# Minibinder mutations against a Halorientalis STAS/SEC14 domain-containing protein

Target sequence: MVLEVYAESEAYTLGWDPELEAVVLEWQTTPDGESFRAGQEALLSLVEERTATKILADCRAFESFPDETEWLREDWSPRFLATNVEYGAYIYPEDRVAQFELDRMGRIDSDIPLEQLFAEDLPEARAWLRAK

Starting binder, 70 residues: MRKRFRNSRERERYRRILEALYDEFKEEYKKIKKKAKKVKEGSPKHKRLKRRLRVIKSILEEIMEELRAL

A model of the two together, with the target as the first chain:
């Protein structure tokens, strides 16, 4: 319920949820490329600091994904997969186009050794993570 | 990855779902195109709207390819 905030900007809030034992990245807007990378780097830092096994990424505010797919795939993801994270819950954007973008990304990369949930809302994401 | 259908009723249900998605995104395309006309060309907002149009067009093309394969 109460998030221990680690970092905060106009684009995102990053924190630790002690009840879920999860790092939570909540996007407040559709970030530009620099803000997107900054949030993703902060996520990695906190995951490593807490040796977290669970993350929750809240993308409800996205109207589109930043054009950072290549960076995510080639640079960020290999580093993320080297962490201790085993479970990732991602809350779908409320925007329909952004929802479809997320679905396309998930369908393309199906060999990730991470158990993932693409949740419709926050209660679903929290319930799933709580059970892990 | 490939859709497999047990019968023609299941395939027809999927076709209807795809057609509804196509209509939804086509309407969104029209809406965003109108919005882009009201925004200063070259501005950050205009660039975001144009990118959004490109994404929607890609989605529509994907849906049409799936419909064609049924």
């Amino acid at each position: 319920m109460v998030l221990e905030v680690y970092a905060e900007s106009e684009a995102y809030t990053l924190g630790w949820d002690p009840e879920l034992e999860a790092v939570v990245l909540e996007w407040q807007t559709t970030p530009d490329g620099e803000s997107f990378r900054a949030g993703q780097e902060a996520l990695l830092s906190l995951v490593e600091e807490r040796t977290a096994t669970k993350i929750l990424a809240d993308c409800r505010a996205f109207e589109s994904f930043p054009d950072e797919t290549e960076w995510l795939r080639e640079d960020w993801s290999p580093r993320f997969l080297a962490t201790n994270v085993e479970y990732g819950a991602y809350i779908y954007p409320e925007d329909r186009v952004a929802q479809f973008e997320l679905d396309r990304m998930g369908r393309i990369d199906s060999d990730i050794p991470l158990e993932q949930l693409f949740a419709e809302d926050l209660p679903e994401a929290r319930a799933w993570l709580r059970a892990k | 990855m490939r859709k497999r259908f047990r019968n023609s009723r299941e395939r027809e249900r999927y076709r209807r779902i795809l057609e509804a998605l196509y209509d939804e995104f086509k309407e969104e395309y029209k809406k965003i195109k109108k919005k882009a006309k009201k925004v200063k060309e070259g501005s950050p907002k205009h660039k975001r709207l144009k990118r959004r149009l490109r994404v929607i067009k890609s989605i529509l093309e994907e849906i049409m390819e799936e419909l064609r394969a049924l």

The site on the target has a helical part, where hydrophobic Val97 and Phe100 lie among charged Arg96, Glu101 and Arg104, with Asp95 just before the helix. It also takes in two stretches that are mostly loop, Thr29 to Gly33 and Glu63 to Pro66.

All structures and effects here are computed predictions, with no laboratory measurement behind them. Each design is made by mutating the parent, the best binder so far, and is compared with it. The first parent is the starting binder, which the model cannot place reliably on the target.

## 1. p.Arg52Lys

Carrying p.Arg52Lys, the binder is predicted to bind better than its parent. A defined complex emerges, in which Lys52, on binder helix 2, forms a salt bridge with the target's Asp95, hydrogen-bonds to the backbone of its Glu63 and rests against its Val97. Both side chains are positive, so lysine's smaller tip may simply fit better. The mutation is kept.

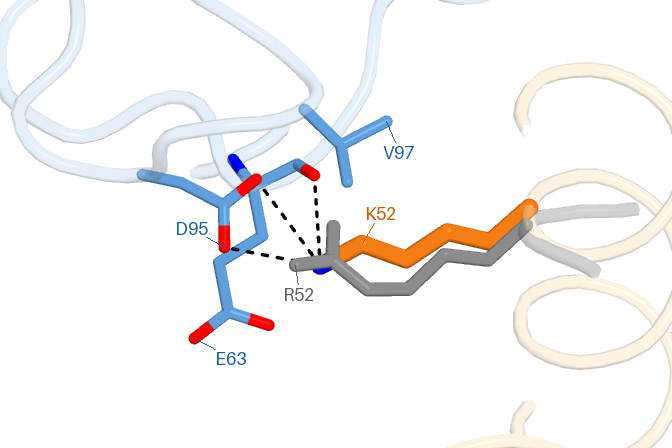
Close-up of p.Arg52Lys, with the old side chain gray, the new one orange, and target Glu63, Asp95 and Val97 blue. Each close-up shows one of several predicted models, with close polar atoms joined by dashes; the text follows the consensus of the predictions, so the two can differ.

## 2. p.Phe25Tyr

The mutation p.Phe25Tyr weakens predicted binding to the target. In the parent, Phe25 on helix 1 lies against target Arg96, Val97 and Phe100; with tyrosine, no reliable complex is found. The added hydroxyl probably crowds this patch or is buried without a partner. Phe25 stays.

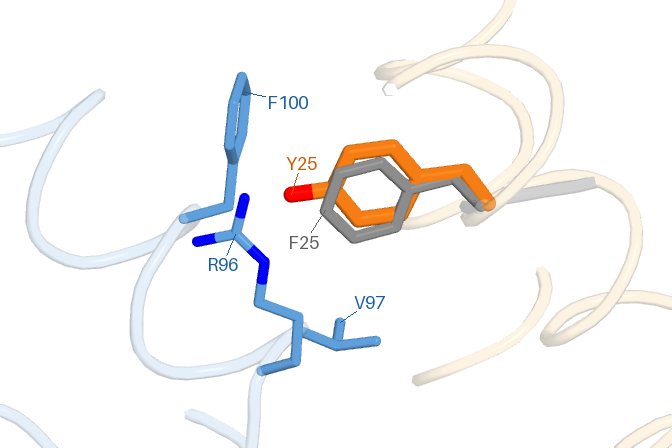
p.Phe25Tyr laid onto the parent's pose, with target Arg96, Val97 and Phe100.

## 3. p.Glu24Arg + p.Lys52Arg + p.Ile56Val

The expected effect of p.Glu24Arg + p.Lys52Arg + p.Ile56Val on affinity is detrimental, and the binder's placement becomes uncertain. The parent's Glu24 forms a salt bridge with target Arg96, and its Ile56 touches target Val97. This design reverses the charge of the first, shortens the second and undoes design 1. Any of these could contribute, and none is kept.

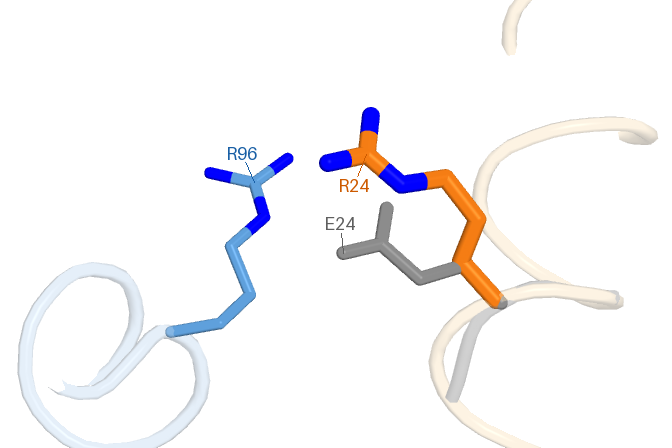
p.Glu24Arg laid onto the parent's pose, with target Arg96.

## 4. p.Glu24Lys

Note on p.Glu24Lys: it greatly weakens predicted affinity, leaving no dependable binding position. Lysine puts a positive charge on helix 1 where glutamate pairs with target Arg96, probably turning attraction into repulsion. That reading also fits the arginine at this position in design 3. Glu24 stays.

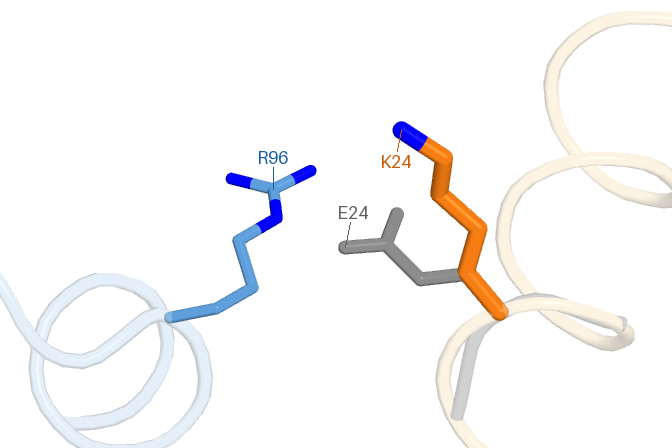
p.Glu24Lys laid onto the parent's pose, with target Arg96.

## 5. p.Leu21Val + p.Phe25Ile + p.Glu62Trp

Per the model, p.Leu21Val + p.Phe25Ile + p.Glu62Trp probably lowers affinity. In the parent, Leu21 only grazes target Arg96, Phe25 covers the hydrophobic patch, and Glu62 on helix 2 forms salt bridges with target Arg104 and Arg107. The variant has no trustworthy pose to inspect. Losing the ring at 25 or the acid at 62 could matter, but the effects cannot be separated. The parent stands.

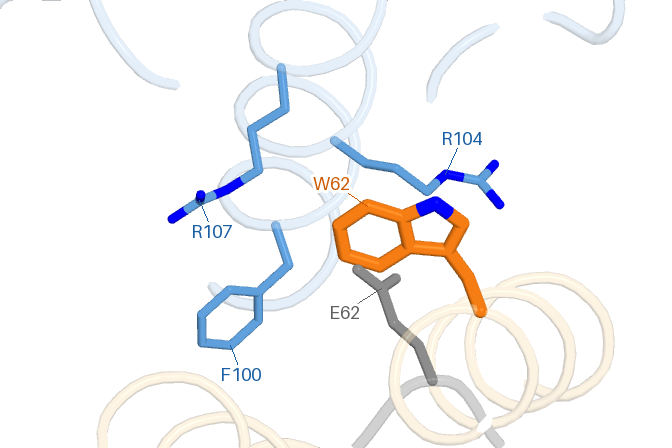
p.Glu62Trp with target Phe100, Arg104 and Arg107.

## 6. p.Glu62Arg

Following p.Glu62Arg, the binder is expected to bind more weakly, and the model no longer settles on a complex. An acid that pairs with target Arg104 and Arg107 becomes another arginine, so charge repulsion is a likely cause. The mutation is dropped.

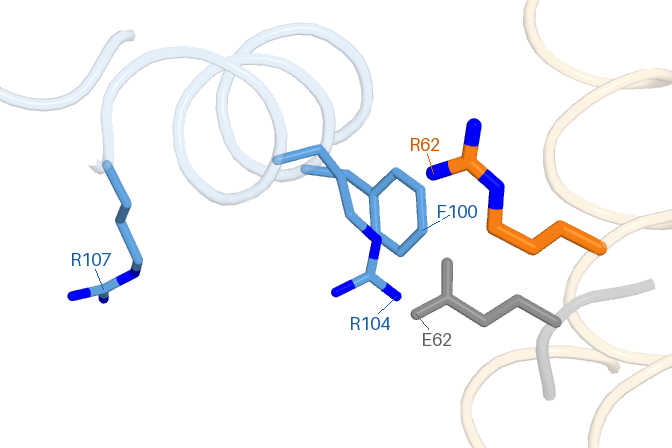
p.Glu62Arg with target Phe100, Arg104 and Arg107.

## 7. p.Ile32Thr

Carrying p.Ile32Thr, the binder improves on its parent in predicted binding. Neither isoleucine nor the smaller, more polar threonine makes a steady target contact from this helix 1 position, so the contacts do not explain the gain. This design becomes the parent.

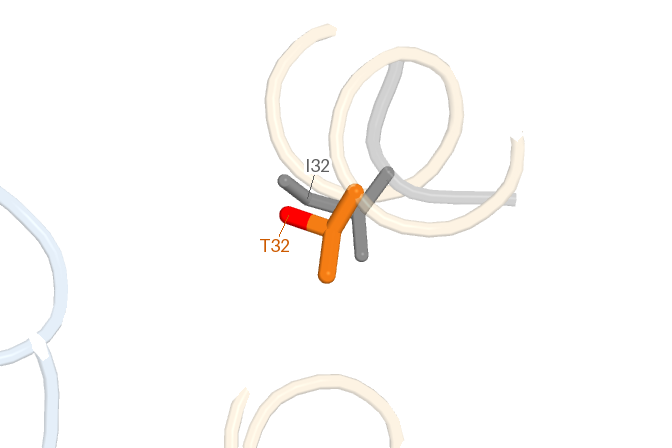
p.Ile32Thr, with no target residue close enough to be drawn.

## 8. p.Ile59Glu

The mutation p.Ile59Glu sharply weakens modelled binding. The parent's Ile59, on helix 2, sits against target Phe100 and Arg104, whereas the variant cannot be placed with confidence. Burying a carboxylate beside the phenyl ring probably costs more than the nearby arginine can repay. Ile59 stays.

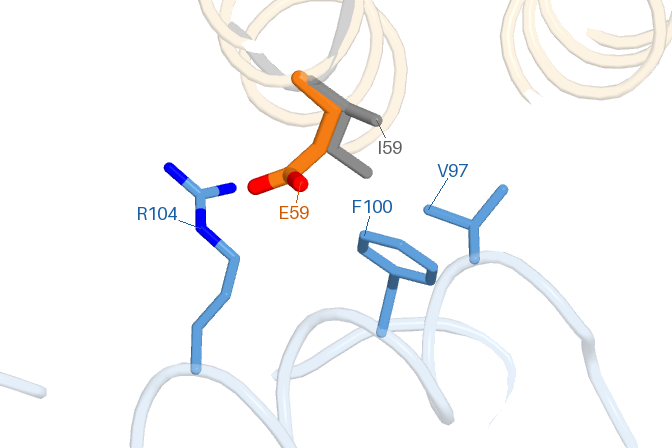
p.Ile59Glu laid onto the parent's pose, with target Val97, Phe100 and Arg104.

## 9. p.Arg51Ile

The expected effect of p.Arg51Ile on affinity is strongly detrimental. From helix 2, the parent's Arg51 hydrogen-bonds to the target backbone at Phe65, lies along target Pro66 and Asp67, and forms salt bridges with target Asp67 and Glu101. An isoleucine side chain can make none of these polar links, which may be why no clear complex remains. The mutation is dropped.

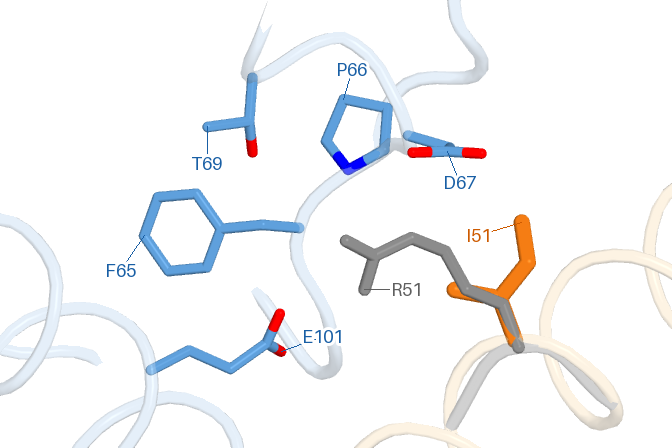
p.Arg51Ile laid onto the parent's pose, with target Phe65, Pro66, Asp67, Thr69 and Glu101.

## 10. p.Arg51Asn + p.Glu62Phe

Note on p.Arg51Asn + p.Glu62Phe: the pair improves predicted affinity. Binder Asn51 gives up arginine's salt bridges and packing, but keeps the hydrogen bond to the backbone of target Phe65 and adds one to target Ser64. Binder Phe62 trades a salt bridge with target Arg104 for packing against that residue and target Phe100.

Elsewhere, binder Arg48 and Arg54 settle against target Thr30 and Asp67 respectively, and binder Lys52 now leans on target Glu63 instead of bonding to its backbone. Both mutations are kept, and neither can be credited alone. Read with design 9, the result suggests that position 51 needs hydrogen bonding more than charge.

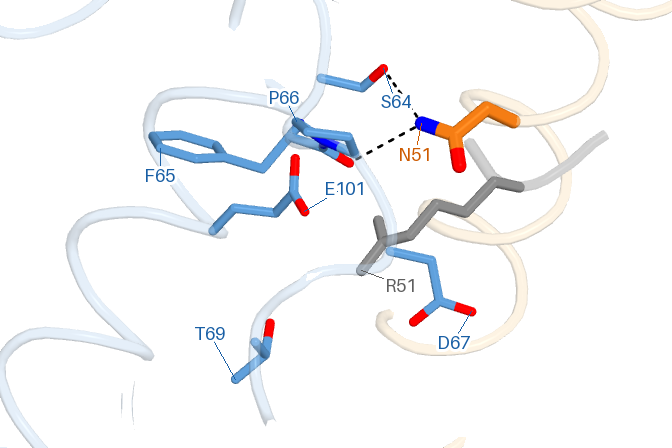
p.Arg51Asn with target Ser64, Phe65, Pro66, Asp67, Thr69 and Glu101.

## 11. p.Phe25Leu + p.Arg54Lys + p.Ile59Phe

Per the model, p.Phe25Leu + p.Arg54Lys + p.Ile59Phe probably lowers affinity a great deal, and the pose becomes unreliable. The parent's Phe25 and Ile59 both touch target Phe100, while its Arg54 pairs with target Asp67. The mutations preserve hydrophobicity or charge, which points to shape as the problem without showing at which position. None is kept.

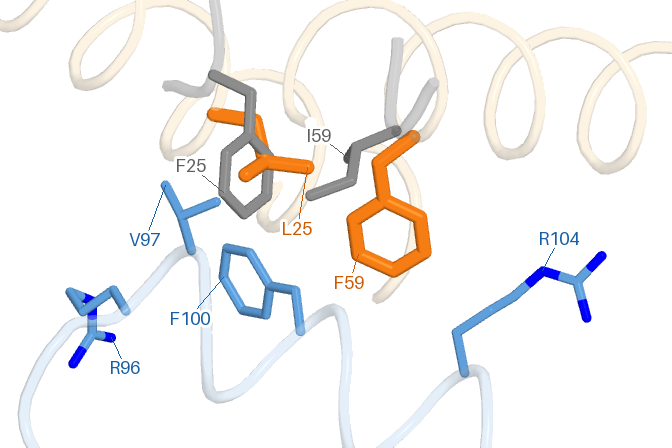
p.Ile59Phe and p.Phe25Leu with target Arg96, Val97, Phe100 and Arg104.

## 12. p.Leu21Asp + p.Asn51Gln + p.Val55Ala

Following p.Leu21Asp + p.Asn51Gln + p.Val55Ala, the binder is predicted to bind far more strongly. On helix 1, Asp21 forms a salt bridge with target Arg96, which leucine only brushes. The longer binder Gln51 still hydrogen-bonds to target Ser64, shifts its backbone bond from target Phe65 to Pro31, and lies against target Pro66. On helix 2, Ala55 only skims the surface where valine presses on target Val97 and Glu101.

Binder Ile59 gains contact with target Val97 as binder Glu28 loses it, and binder Arg54 lets go of target Asp67. The new charge pair, glutamine's reach and the room left by alanine may each help. All three mutations carry forward.

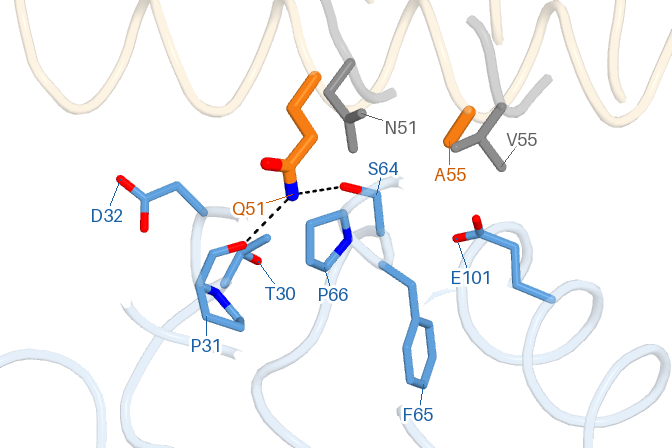
p.Asn51Gln and p.Val55Ala with target residues including Pro31, Ser64, Phe65, Pro66 and Glu101.

## 13. p.Ile63Tyr

Carrying p.Ile63Tyr, the binder is impaired in predicted binding relative to its parent. Either side chain reaches target Phe100 from helix 2, but with tyrosine the salt bridge between binder Asp21 and target Arg96 disappears. The bulkier ring may shift the binder enough to break a contact on its other helix. Ile63 stays.

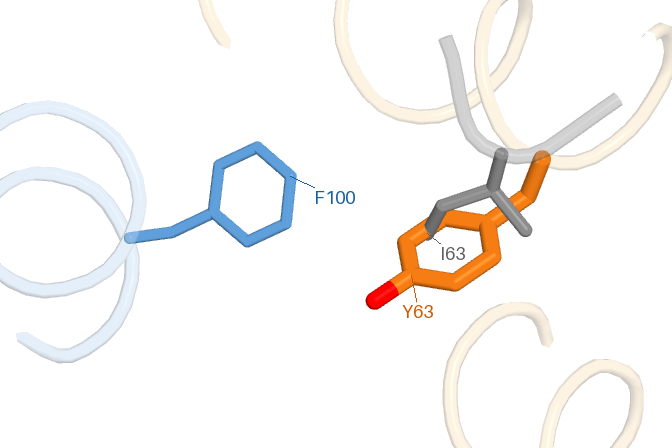
p.Ile63Tyr with target Phe100.

## 14. p.Lys35Arg

The mutation p.Lys35Arg leaves predicted binding about as it is. The parent's Lys35, on helix 1, has no lasting target contact, while in the variant both Arg35 and Lys52 form salt bridges with target Glu63. These pairs may gain little over interacting with water. The parent is retained.

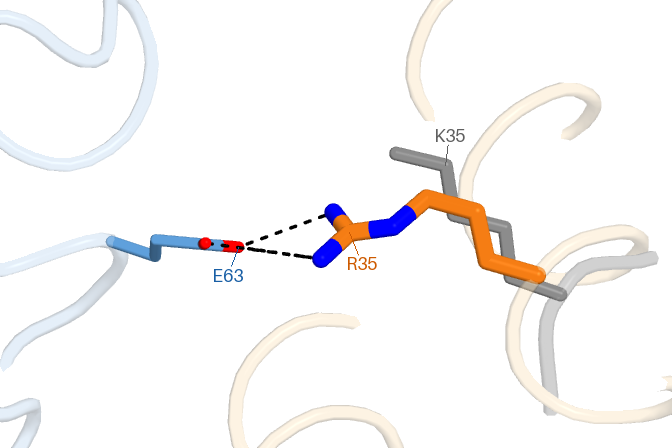
p.Lys35Arg with target Glu63.

## 15. p.Arg48Gln + p.Gln51Tyr + p.Ile63Pro

The expected effect of p.Arg48Gln + p.Gln51Tyr + p.Ile63Pro on affinity is severely detrimental, with no convincing complex. In the parent, these helix 2 positions meet the target at Thr30, at Pro31, Ser64 and Pro66, and at Phe100, respectively. Tyrosine may be too bulky to reproduce glutamine's hydrogen bonds, and proline tends to break helices, but neither cause is isolated. The design is discarded.

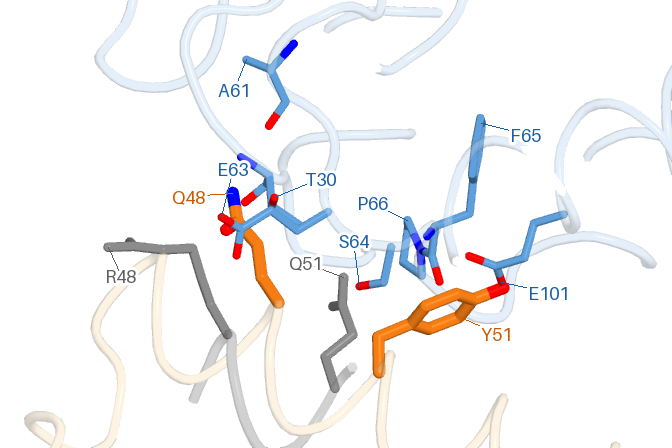
p.Gln51Tyr and p.Arg48Gln laid onto the parent's pose, with target residues including Thr30, Ser64, Phe65 and Pro66.

## 16. p.Phe25Glu + p.Phe62Tyr

Note on p.Phe25Glu + p.Phe62Tyr: the pair greatly weakens computed affinity, and the binder loses its defined position. Both of the parent's rings lie against target Phe100. Putting a charge into that hydrophobic contact is a plausible cause, consistent with the other losses involving position 25, though the hydroxyl at 62 may contribute. Neither mutation is kept.

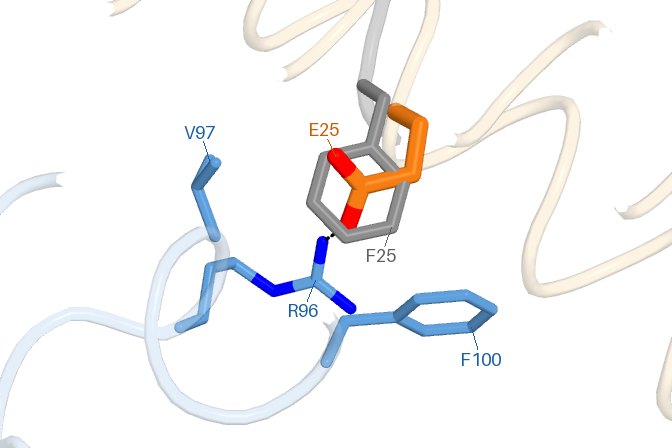
p.Phe25Glu with target Arg96, Val97 and Phe100.

## 17. p.Arg48Asn

Per the model, p.Arg48Asn probably does not appreciably alter affinity. The parent's Arg48 rests on target Thr30, whereas asparagine only brushes target Thr30 and Ser64, and binder Gln51 picks up contact with target Phe65. The arginine's contact seems minor or easily offset. The parent stands.

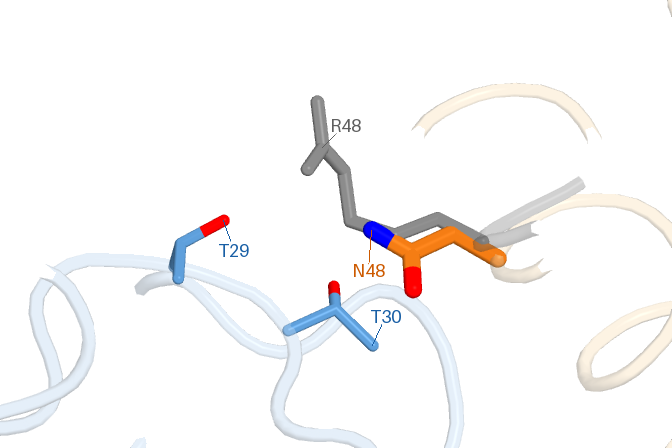
p.Arg48Asn with target Thr29 and Thr30.

## The best design

Design 12 is the best overall, with a confidently modelled interface and far better predicted binding than the start. It carries p.Leu21Asp + p.Ile32Thr + p.Arg51Gln + p.Arg52Lys + p.Val55Ala + p.Glu62Phe.

Final sequence: MRKRFRNSRERERYRRILEADYDEFKEEYKKTKKKAKKVKEGSPKHKRLKQKLRAIKSILEFIMEELRAL

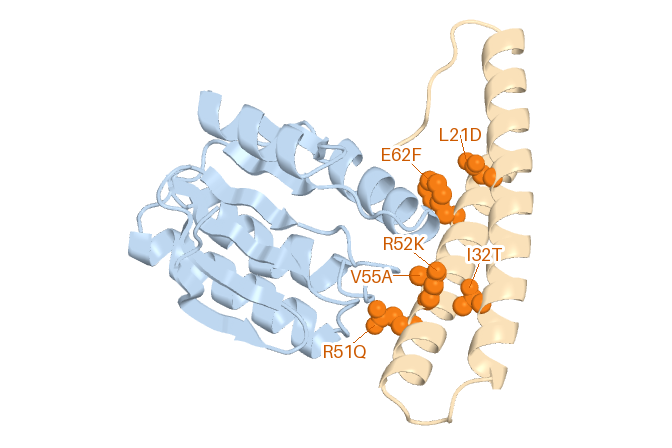
The whole final complex, with the target pale blue, the binder pale orange and the side chains that differ from the start as orange spheres.

## What this target wants from a binder

The predictions favor close-fitting hydrophobic cover over target Val97 and Phe100, supplied by binder Phe25, Ile56, Ile59, Phe62 and Ile63. Around it they favor complementary charges: acids at binder positions 21 and 24 for target Arg96, and lysine rather than arginine at 52 for target Asp95. Facing the target's loops, they favor a hydrogen-bonding side chain at 51, which is glutamine in the best design, alongside a small residue at 55. Binder Thr32 is favored for reasons the contacts do not show, and the choices at 21, 51, 55 and 62 are supported only in combination.

Binder positions 35 and 48 tolerate the single mutations tried, and extra salt bridges do not guarantee a predicted gain. The predictions argue against positive charge at 24 or 62, an acid at 59, isoleucine at 51, tyrosine at 63, and replacing Phe25, even with something as similar as tyrosine.